Designing a minibinder against apolipoprotein M

This site posed the problem of covering an oily patch ringed by charges. A short helical stretch of the target presented leucine, proline, tyrosine and isoleucine side chains, while glutamates, a lysine and an arginine lay close by. A binder had to bury the nonpolar surface without stranding those charges away from water.

The target was apolipoprotein M from Euacanthomorphacea, a group of fishes: MLFAFTLICLASVGHSVPLTCEELTRPMDQLDPHRLPGRWALIAGSISYLPYLEIFRQRDSATVSFSSPANTTSISYSRSLNENDTCYYSHYNLSLEGSGFTYDGTDKSKFSAAFVHTSCRDCMLFLMTVESGKRQHFYLFSRRRQLEEKEMEEFRAQVECLSMPPPAVMDPTKDLCPEKSRDPEMD

The starting design was a helical minibinder of 90 residues: MSDEEIIEKVFLKSYKKNKGNYEEFVKEALKELKSTGISKEEVAEELAKVVYNIVKEEYEEGKKEGKVDFKKEFLKAIKEIKKYAPSLLK

Co-folded model of the target and the binder:
């Protein structure tokens, strides 16, 4: 009887109440574009379309880099991808809009992203939508190469709340690609 | 004709010509699509979807008889697409 009563009390008070899915996936209210510049390492990601998640799992490491904004409405976005000791680089000029960004390419290459709130202070979390909302990419980046388990648990909960597949987690022992400098201040 | 329809038509033509060799399907389709002016990113993403669907159908049909490794065959073809558009997946 006492042991059963103790179990009921622990179940009632056991741990802090988890955030709701609305709270976990809420857009970031205030984006400071001056916080974006520099390099961010990919920590983990999920893609709603499983074939593309399989492609994503093949990467050894990835980074994104933002330039210093020339103004409050645009920013340069550079990506690196390391796969089997080969580095691939790509570059996008983005429009900053509210708490997100867009790439205004051709109809099929357009994408938009919204920054999502995270308790990780040196992280960047965004939900990218492509193909008029048909496909979603949910990416966690950080200034660090590896996060604490509590930070990863929050991210996994967010992925689950978005009904997205279990994420691929990057191996922090894999080298990042060398940075390619594209310094806009040289123009 | 939309860019999606152009890409699909070119790929299906290449598929009929190179049956059973997904890597060659992709190489030939990319060669023809290079001259269309469609962006590399759009070509790469649409071809990846077409390749996935074809390989998946053949894997499911072949699964009962032997060991067609759907994931391996799909990723071989994607490797060729990545040479053309390394930024596949934004």
């Amino acid at each position: 009887m006492l042991f059963a009563f103790t179990l009921i009390c622990l179940a009632s008070v056991g741990h802090s109440v988890p955030l709701t899915c609305e709270e976990l996936t809420r857009p970031m209210d205030q984006l400071d574009p001056h916080r974006l510049p520099g390099r961010w390492a990919l920590i983990a990601g999920s893609i709603s379309y499983l074939p593309y998640l399989e492609i994503f799992r093949q990467r050894d490491s990835a980074t994104v880099s933002f330039s210093s904004p020339a103004n409050t409405t645009s920013i340069s976005y550079s990506r690196s991808l390391n796969e089997n000791d080969t580095c691939y680089y790509s570059h996008y000029n983005l429009s900053l809009e509210g708490s997100g960004f867009t790439y205004d390419g051709t109809d099929k290459s357009k994408f938009s992203a919204a920054f999502v709130h995270t308790s990780c202070r040196d992280c960047m979390l965004f939900l990218m939508t492509v193909e008029s909302g048909k496909r979603q990419h949910f990416y966690l980046f950080s200034r660090r190469r590896q996060l604490e388990e509590k930070e990863m648990e929050e991210f996994r909960a967010q992925v689950e709340c978005l009904s997205m597949p279990p994420p691929a987690v990057m191996d922090p022992t894999k080298d990042l690609c060398p940075e390619k400098s594209r310094d806009p201040e040289m123009d | 004709m939309s860019d999606e329809e152009i890409i699909e038509k070119v790929f299906l033509k290449s598929y009929k010509k190179n049956k059973g060799n997904y890597e060659e399907f992709v190489k030939e389709a990319l060669k023809e699509l290079k001259s269309t002016g469609i962006s590399k990113e759009e070509v790469a993403e649409e071809l990846a979807k077409v390749v996935y669907n074809i390989v998946k159908e053949e894997y499911e049909e072949g699964k009962k008889e032997g060991k067609v490794d759907f994931k391996k065959e799909f990723l071989k073809a994607i490797k060729e697409i990545k040479k053309y558009a390394p930024s596949l997946l934004k």

All structures and binding effects here were computed rather than measured, and could be mistaken. Each round edited the best design so far, called the template, and was compared with it.

Round 1 was Phe74→Met in the binder's fourth helix, where the ring had rested on the target's Pro51 and Ile55. The edit worsened predicted binding and was dropped. The variant could not be placed reliably on the target. Methionine is hydrophobic too, but a flexible chain may have been a poor substitute for a broad, rigid ring.

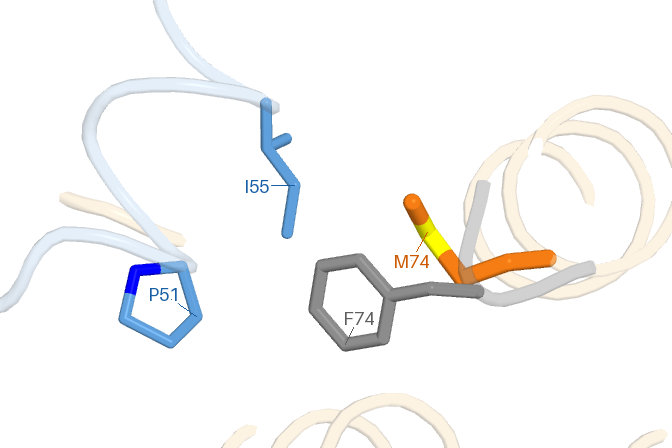
Phe74→Met by the target's Pro51 and Ile55, with the old side chain gray, the new one orange and target residues blue. Dashes in these pictures mark polar contacts in a single prediction; some don't hold up in repeat predictions, and the text doesn't count them.

Round 2 paired Phe74→Val with Ile78→Val, a helical turn further on, where the isoleucine had also touched the target's Ile55. Introduced into the template, the pair produced a loss in predicted binding and was discarded. Again no dependable pose emerged. Shortening both side chains probably left the patch poorly covered, though their shares could not be separated.

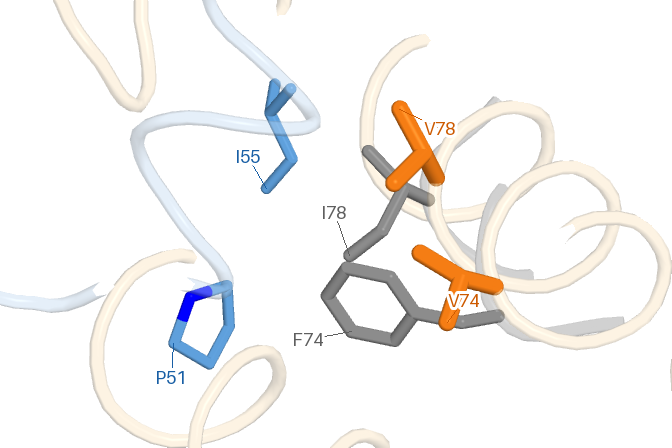
Phe74→Val and Ile78→Val laid onto the earlier pose, with the target's Pro51 and Ile55.

Round 3 combined Lys49→Gly in the third helix with Leu75→Ile in the fourth. The lysine had lain against the target's Tyr52 and formed a salt bridge with its Glu131, while the leucine had touched its Gln58. With both in place, predicted binding rose sharply, and this became the template. The pose shifted, and the backbones of the binder's Gly49 and Glu45 now hydrogen-bonded to the target's Tyr49. Ile75 still met the target's Gln58, and the binder's Tyr52 and Phe74 gained the target's Leu50 and Glu54 respectively, although the binder's Glu4 lost the target's Lys108. Removing a long side chain plausibly let the helix settle closer, but neither edit was tested alone.

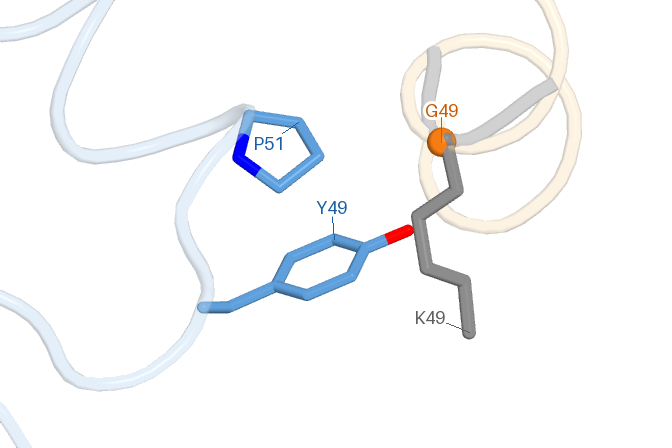
Lys49→Gly with the old binder laid onto the new pose, by the target's Tyr49 and Pro51.

Round 4 changed the binder's Glu45→Pro. Besides its backbone hydrogen bond, the glutamate had touched the target's Tyr49 and Tyr52 and paired with its Arg135, while sitting near the like charge of its Glu131. The predicted outcome was a large improvement, and the edit was kept. Proline retained the hydrogen bond and lay against the target's Tyr52 and Arg135, and the binder's Ala48 also reached that tyrosine. A compact nonpolar ring apparently suited this aromatic surface better than an acid, even at the price of a salt bridge.

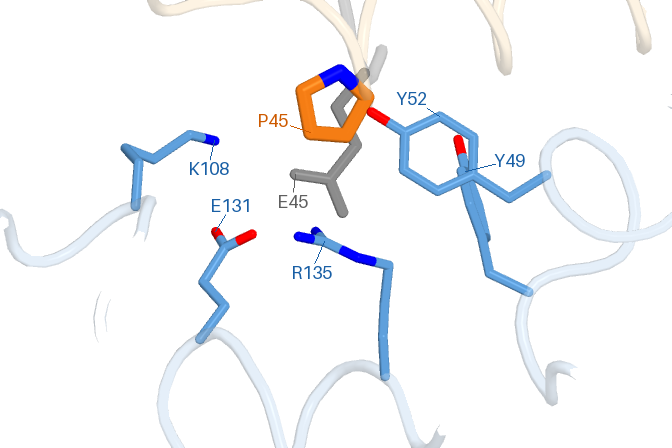
Glu45→Pro among the target's Tyr49, Tyr52, Lys108, Glu131 and Arg135.

Round 5 was Glu42→Met, at a third-helix position that had only grazed the target's Lys108. The edit greatly worsened predicted binding and was dropped. Methionine found no lasting partner. The contacts did little to explain so large a loss, though the acid may have supplied longer-range attraction to the lysine.

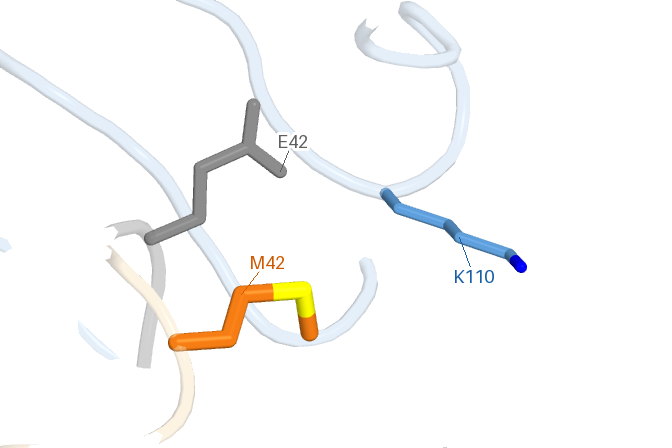
Glu42→Met with the old binder laid onto the new pose, near the target's Lys110.

Round 6 made Ile75→Leu and Lys82→Phe in the fourth helix. The isoleucine had touched the target's Glu54 and Gln58, and the lysine had paired with its Glu83. Introduced into the template, these produced a large predicted loss and were not kept. Leu75 reached only Gln58, and Phe82 moved onto the target's Ile55, which the binder's Phe74 no longer touched. The new ring may have displaced the old one, or leucine's different branching may have loosened the fit.

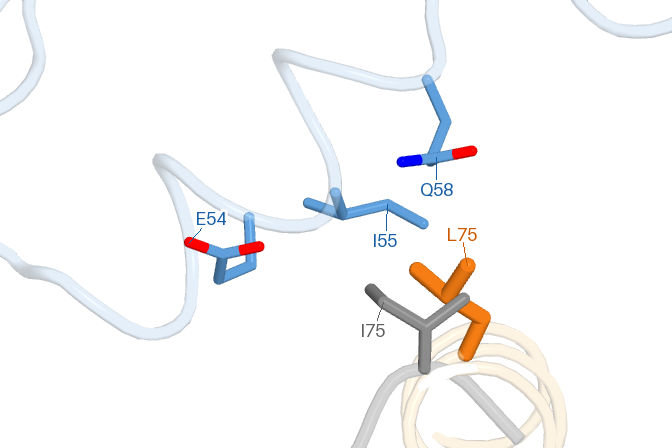
Ile75→Leu by the target's Glu54, Ile55 and Gln58.

Round 7 made Lys82→Ala alone, at the binder lysine that had paired with the target's Glu83. With alanine in place, predicted binding stayed about level, and the template was unchanged. Alanine made no persistent contact, so the salt bridge seemed to be worth little, as is common for exposed ion pairs. Its removal was therefore unlikely to explain round 6.

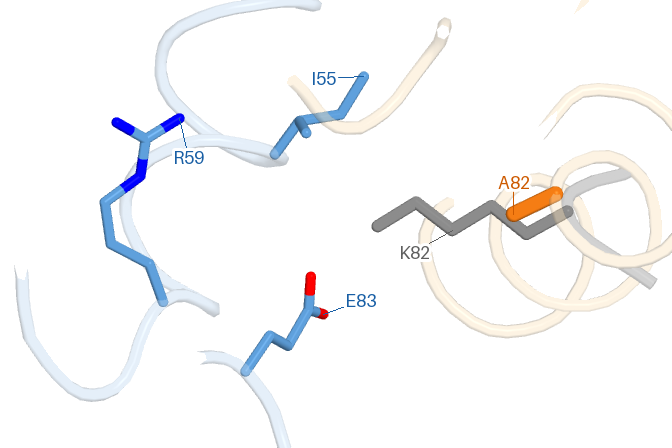
Lys82→Ala near the target's Ile55, Arg59 and Glu83.

Round 8 changed two binder loop residues, Ser39→Asp and Lys90→Arg. The serine had no regular partner, and the terminal lysine had rested on the target's Tyr88. The predicted outcome was an improvement, and both edits were carried forward. Asp39 stayed off the target, while Arg90 lay against Tyr88, hydrogen-bonded to it and formed a salt bridge with the target's Glu83. The binder's Leu89 also settled onto the target's Tyr52 and Ile55. Arginine's flat, charged tip can serve a ring and an acid at once, making it the likelier contributor, although it was not isolated.

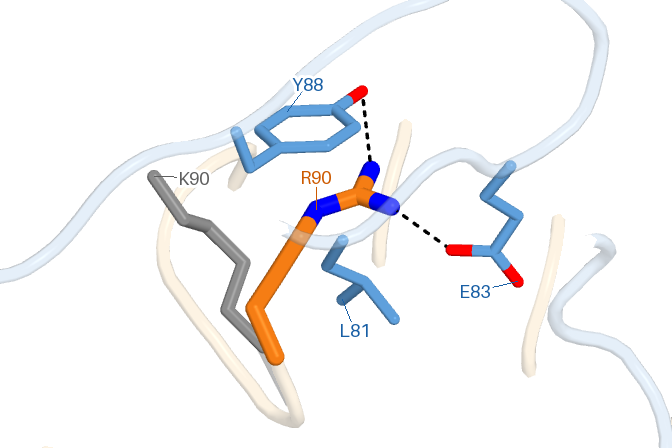
Lys90→Arg by the target's Leu81, Glu83 and Tyr88.

Round 9 brought Pro45→Glu and Arg90→Lys, at binder positions that had engaged the target's Tyr49 and Tyr52, and its Glu83 and Tyr88, respectively. The pair greatly worsened predicted binding and was discarded. Glu45 paired with the target's Arg135 and hydrogen-bonded to its His137, while Lys90 kept Tyr88 but lost Glu83. The pose shifted, breaking the hydrogen bond from the binder's Gly49 to the target's Tyr49 and the salt bridge from the binder's Glu46 to the target's Lys108. The new polar contacts seemingly could not make up for the altered seating.

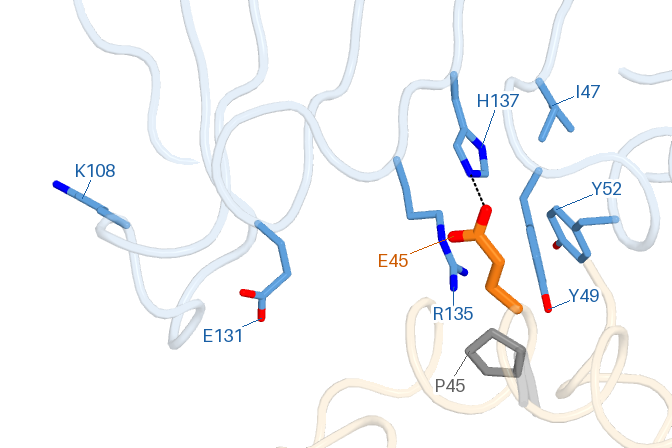
Pro45→Glu among the target's Ile47, Tyr49, Tyr52, Lys108, Glu131, Arg135 and His137.

Round 10 combined Phe74→Pro with Arg90→Gln. The ring had covered the target's Pro51, Glu54 and Ile55, and the arginine had held its Glu83 and Tyr88. Introduced into the template, they produced a steep predicted loss and were dropped. The binder's position on the target became uncertain. Proline removed the aromatic face and may have bent the fourth helix, while neutral glutamine could not form a salt bridge, so either could have been responsible.

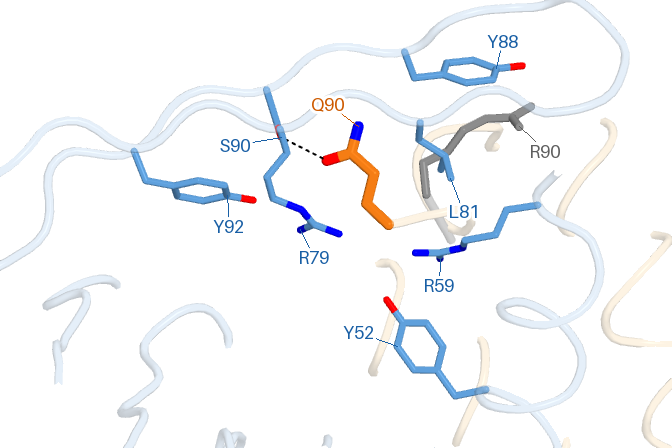
Arg90→Gln near the target's Tyr52, Arg59, Arg79, Leu81, Tyr88, Ser90 and Tyr92.

Round 11 made Gly49→Trp and Tyr52→Val in the binder's third helix. The glycine backbone had bonded to the target's Tyr49, and the binder's tyrosine had covered the target's Leu50 and Pro51. With these in place, predicted binding fell sharply, and the template stood. No convincing complex was obtained. Tryptophan probably crowded a close approach, and valine may have been too short to replace the ring.

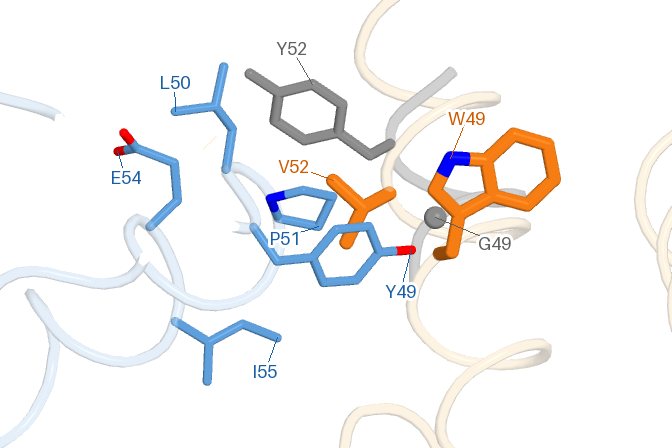
Gly49→Trp and Tyr52→Val laid onto the earlier pose, with the target's Tyr49, Leu50, Pro51, Glu54 and Ile55.

Round 12 changed the binder's Glu46→Leu and Ile78→Tyr. The glutamate had paired with the target's Lys108, close to its Glu131, and the isoleucine had touched its Ile55. The predicted outcome was a large decline, and neither was kept. Leu46 only brushed the target's Tyr49. Tyr78 still met Ile55, but the binder's Ile75 lost the target's Glu54, and its Lys71 neared the like charge of the target's Arg57. The lost ion pair, extra bulk on the fourth helix, or both could have been the cause.

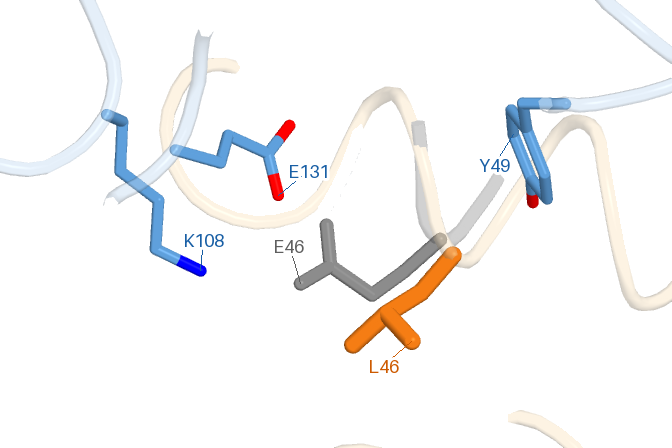
Glu46→Leu by the target's Tyr49, Lys108 and Glu131.

Round 13 joined Lys71→Glu to Phe74→Leu. The binder's lysine had lain along the target's Glu54 and paired with it, beside the ring covering that residue, Pro51 and Ile55. These edits greatly worsened predicted binding and were discarded. In a shifted pose, Glu71 had no stable partner and Leu74 scarcely reached Glu54. Charge repulsion and thinner hydrophobic cover were both plausible reasons.

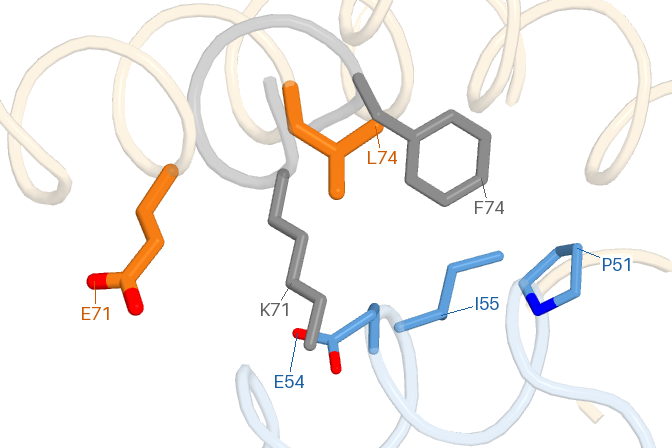
Phe74→Leu and Lys71→Glu by the target's Pro51, Glu54 and Ile55.

Round 14 made Glu42→Trp and Ala44→Phe in the third helix. The glutamate had skimmed the target's Thr106 and Lys108, and the alanine its Tyr52. Introduced into the template, the pair produced a large predicted loss and was dropped. Trp42 lay against Lys108, and Phe44 against the target's Tyr52 and Ile55, but the binder's Leu89 lost that tyrosine. Phe44 may have competed for surface already covered, and position 42 had again lost its acid.

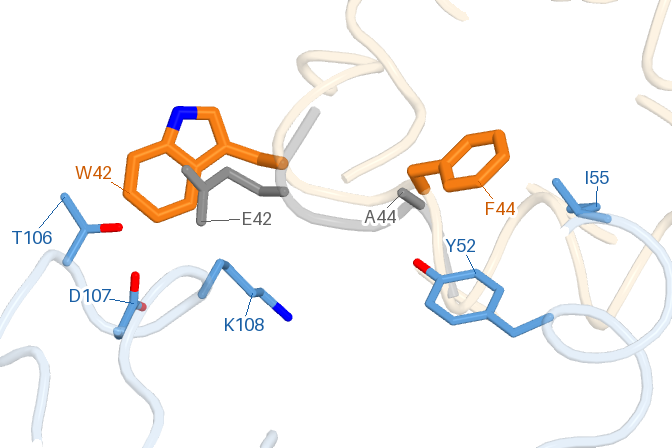
Glu42→Trp and Ala44→Phe with the target's Tyr52, Ile55, Thr106, Asp107 and Lys108.

Round 15 was Phe74→Glu alone, at the binder ring spanning the target's Pro51, Glu54 and Ile55. With glutamate in place, predicted binding fell steeply, and the edit was not kept. The variant had no trustworthy pose. An acid here would have faced both nonpolar surface and another acid, which likely made it doubly costly.

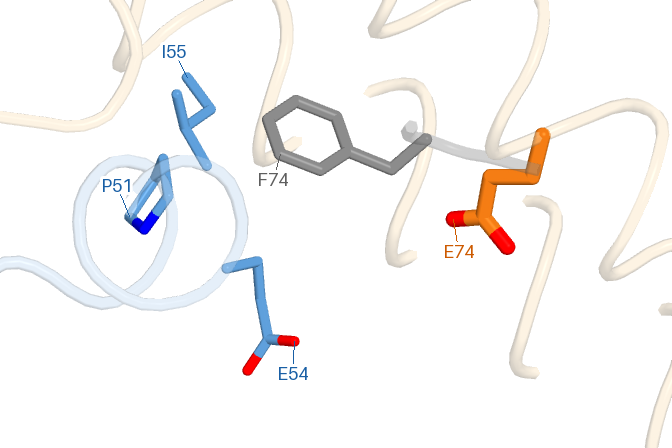
Phe74→Glu laid onto the earlier pose, with the target's Pro51, Glu54 and Ile55.

Round 16 changed Phe70→Trp, a fourth-helix residue that had made no consistent target contact. The predicted outcome was essentially no change, and the template stood. Tryptophan did not engage the target either, so its extra area presumably had nothing to add.

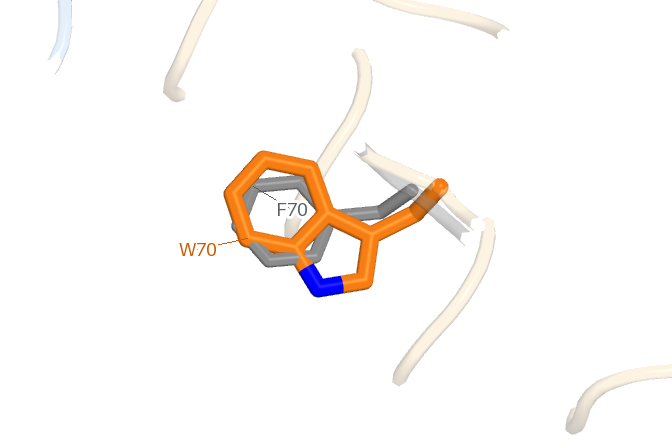
Phe70→Trp, with no target residue close enough to be drawn.

Round 17 was Glu42→Asp, where the binder's glutamate had lightly touched the target's Thr106 and Lys108. The edit left predicted binding about the same and was not adopted. Aspartate still grazed Lys108. Set beside the methionine and tryptophan variants, this suggested that charge mattered more here than length.

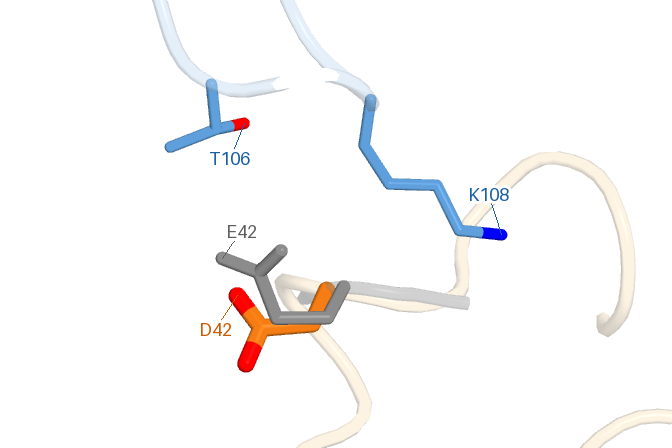
Glu42→Asp by the target's Thr106 and Lys108.

Round 18 made Glu46→Asp, at the binder acid that had paired with the target's Lys108 near its Glu131. Introduced into the template, it produced no real net change in predicted binding and was not carried forward. Aspartate kept the salt bridge and no longer sat close to Glu131, so either acid seemed adequate.

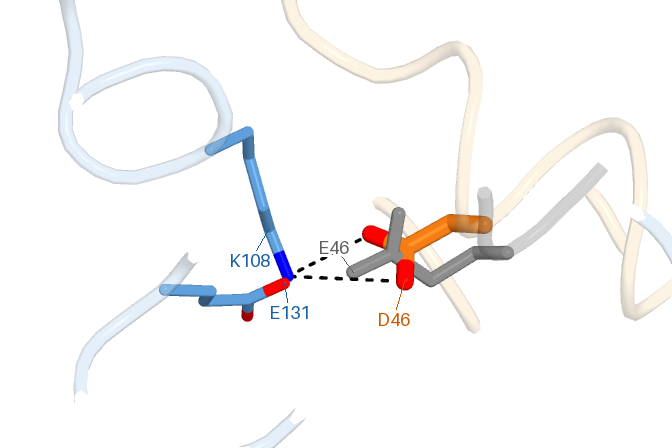
Glu46→Asp by the target's Lys108 and Glu131.

The best design overall was the template from round 8, carrying Ser39→Asp, Glu45→Pro, Lys49→Gly, Leu75→Ile and Lys90→Arg. It was predicted to bind far better than the start, with a confidently modelled interface.

Its sequence was: MSDEEIIEKVFLKSYKKNKGNYEEFVKEALKELKSTGIDKEEVAPELAGVVYNIVKEEYEEGKKEGKVDFKKEFIKAIKEIKKYAPSLLR

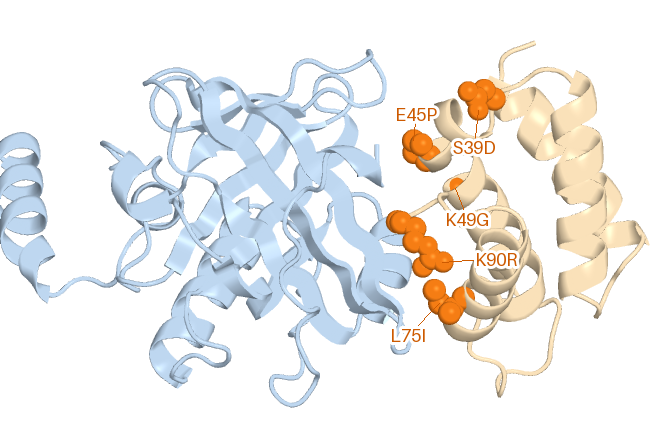
The whole final complex, with the target pale blue, the binder pale orange and side chains that differ from the start as orange spheres.

The predictions favored hydrophobic cover over the target's Leu50, Pro51 and Ile55, supplied by the binder's Phe74, Tyr52, Ile75 and Ile78. Phe74 had the strongest evidence, since every variant replacing it fared worse. Against the target's Tyr49 and Tyr52, they favored compact residues, with proline at binder position 45 and, less directly tested, glycine at 49. Around the rim, they favored acids at binder positions 42 and 46 toward the target's Lys108, lysine at 71 toward its Glu54, and arginine at 90 toward its Glu83 and Tyr88, though much of that evidence came from paired edits. Binder position 70 tolerated tryptophan, and 82 tolerated alanine. The things to avoid were an acid at 45 or 74, nonpolar replacements for the rim acids, and extra bulk where the target was already covered.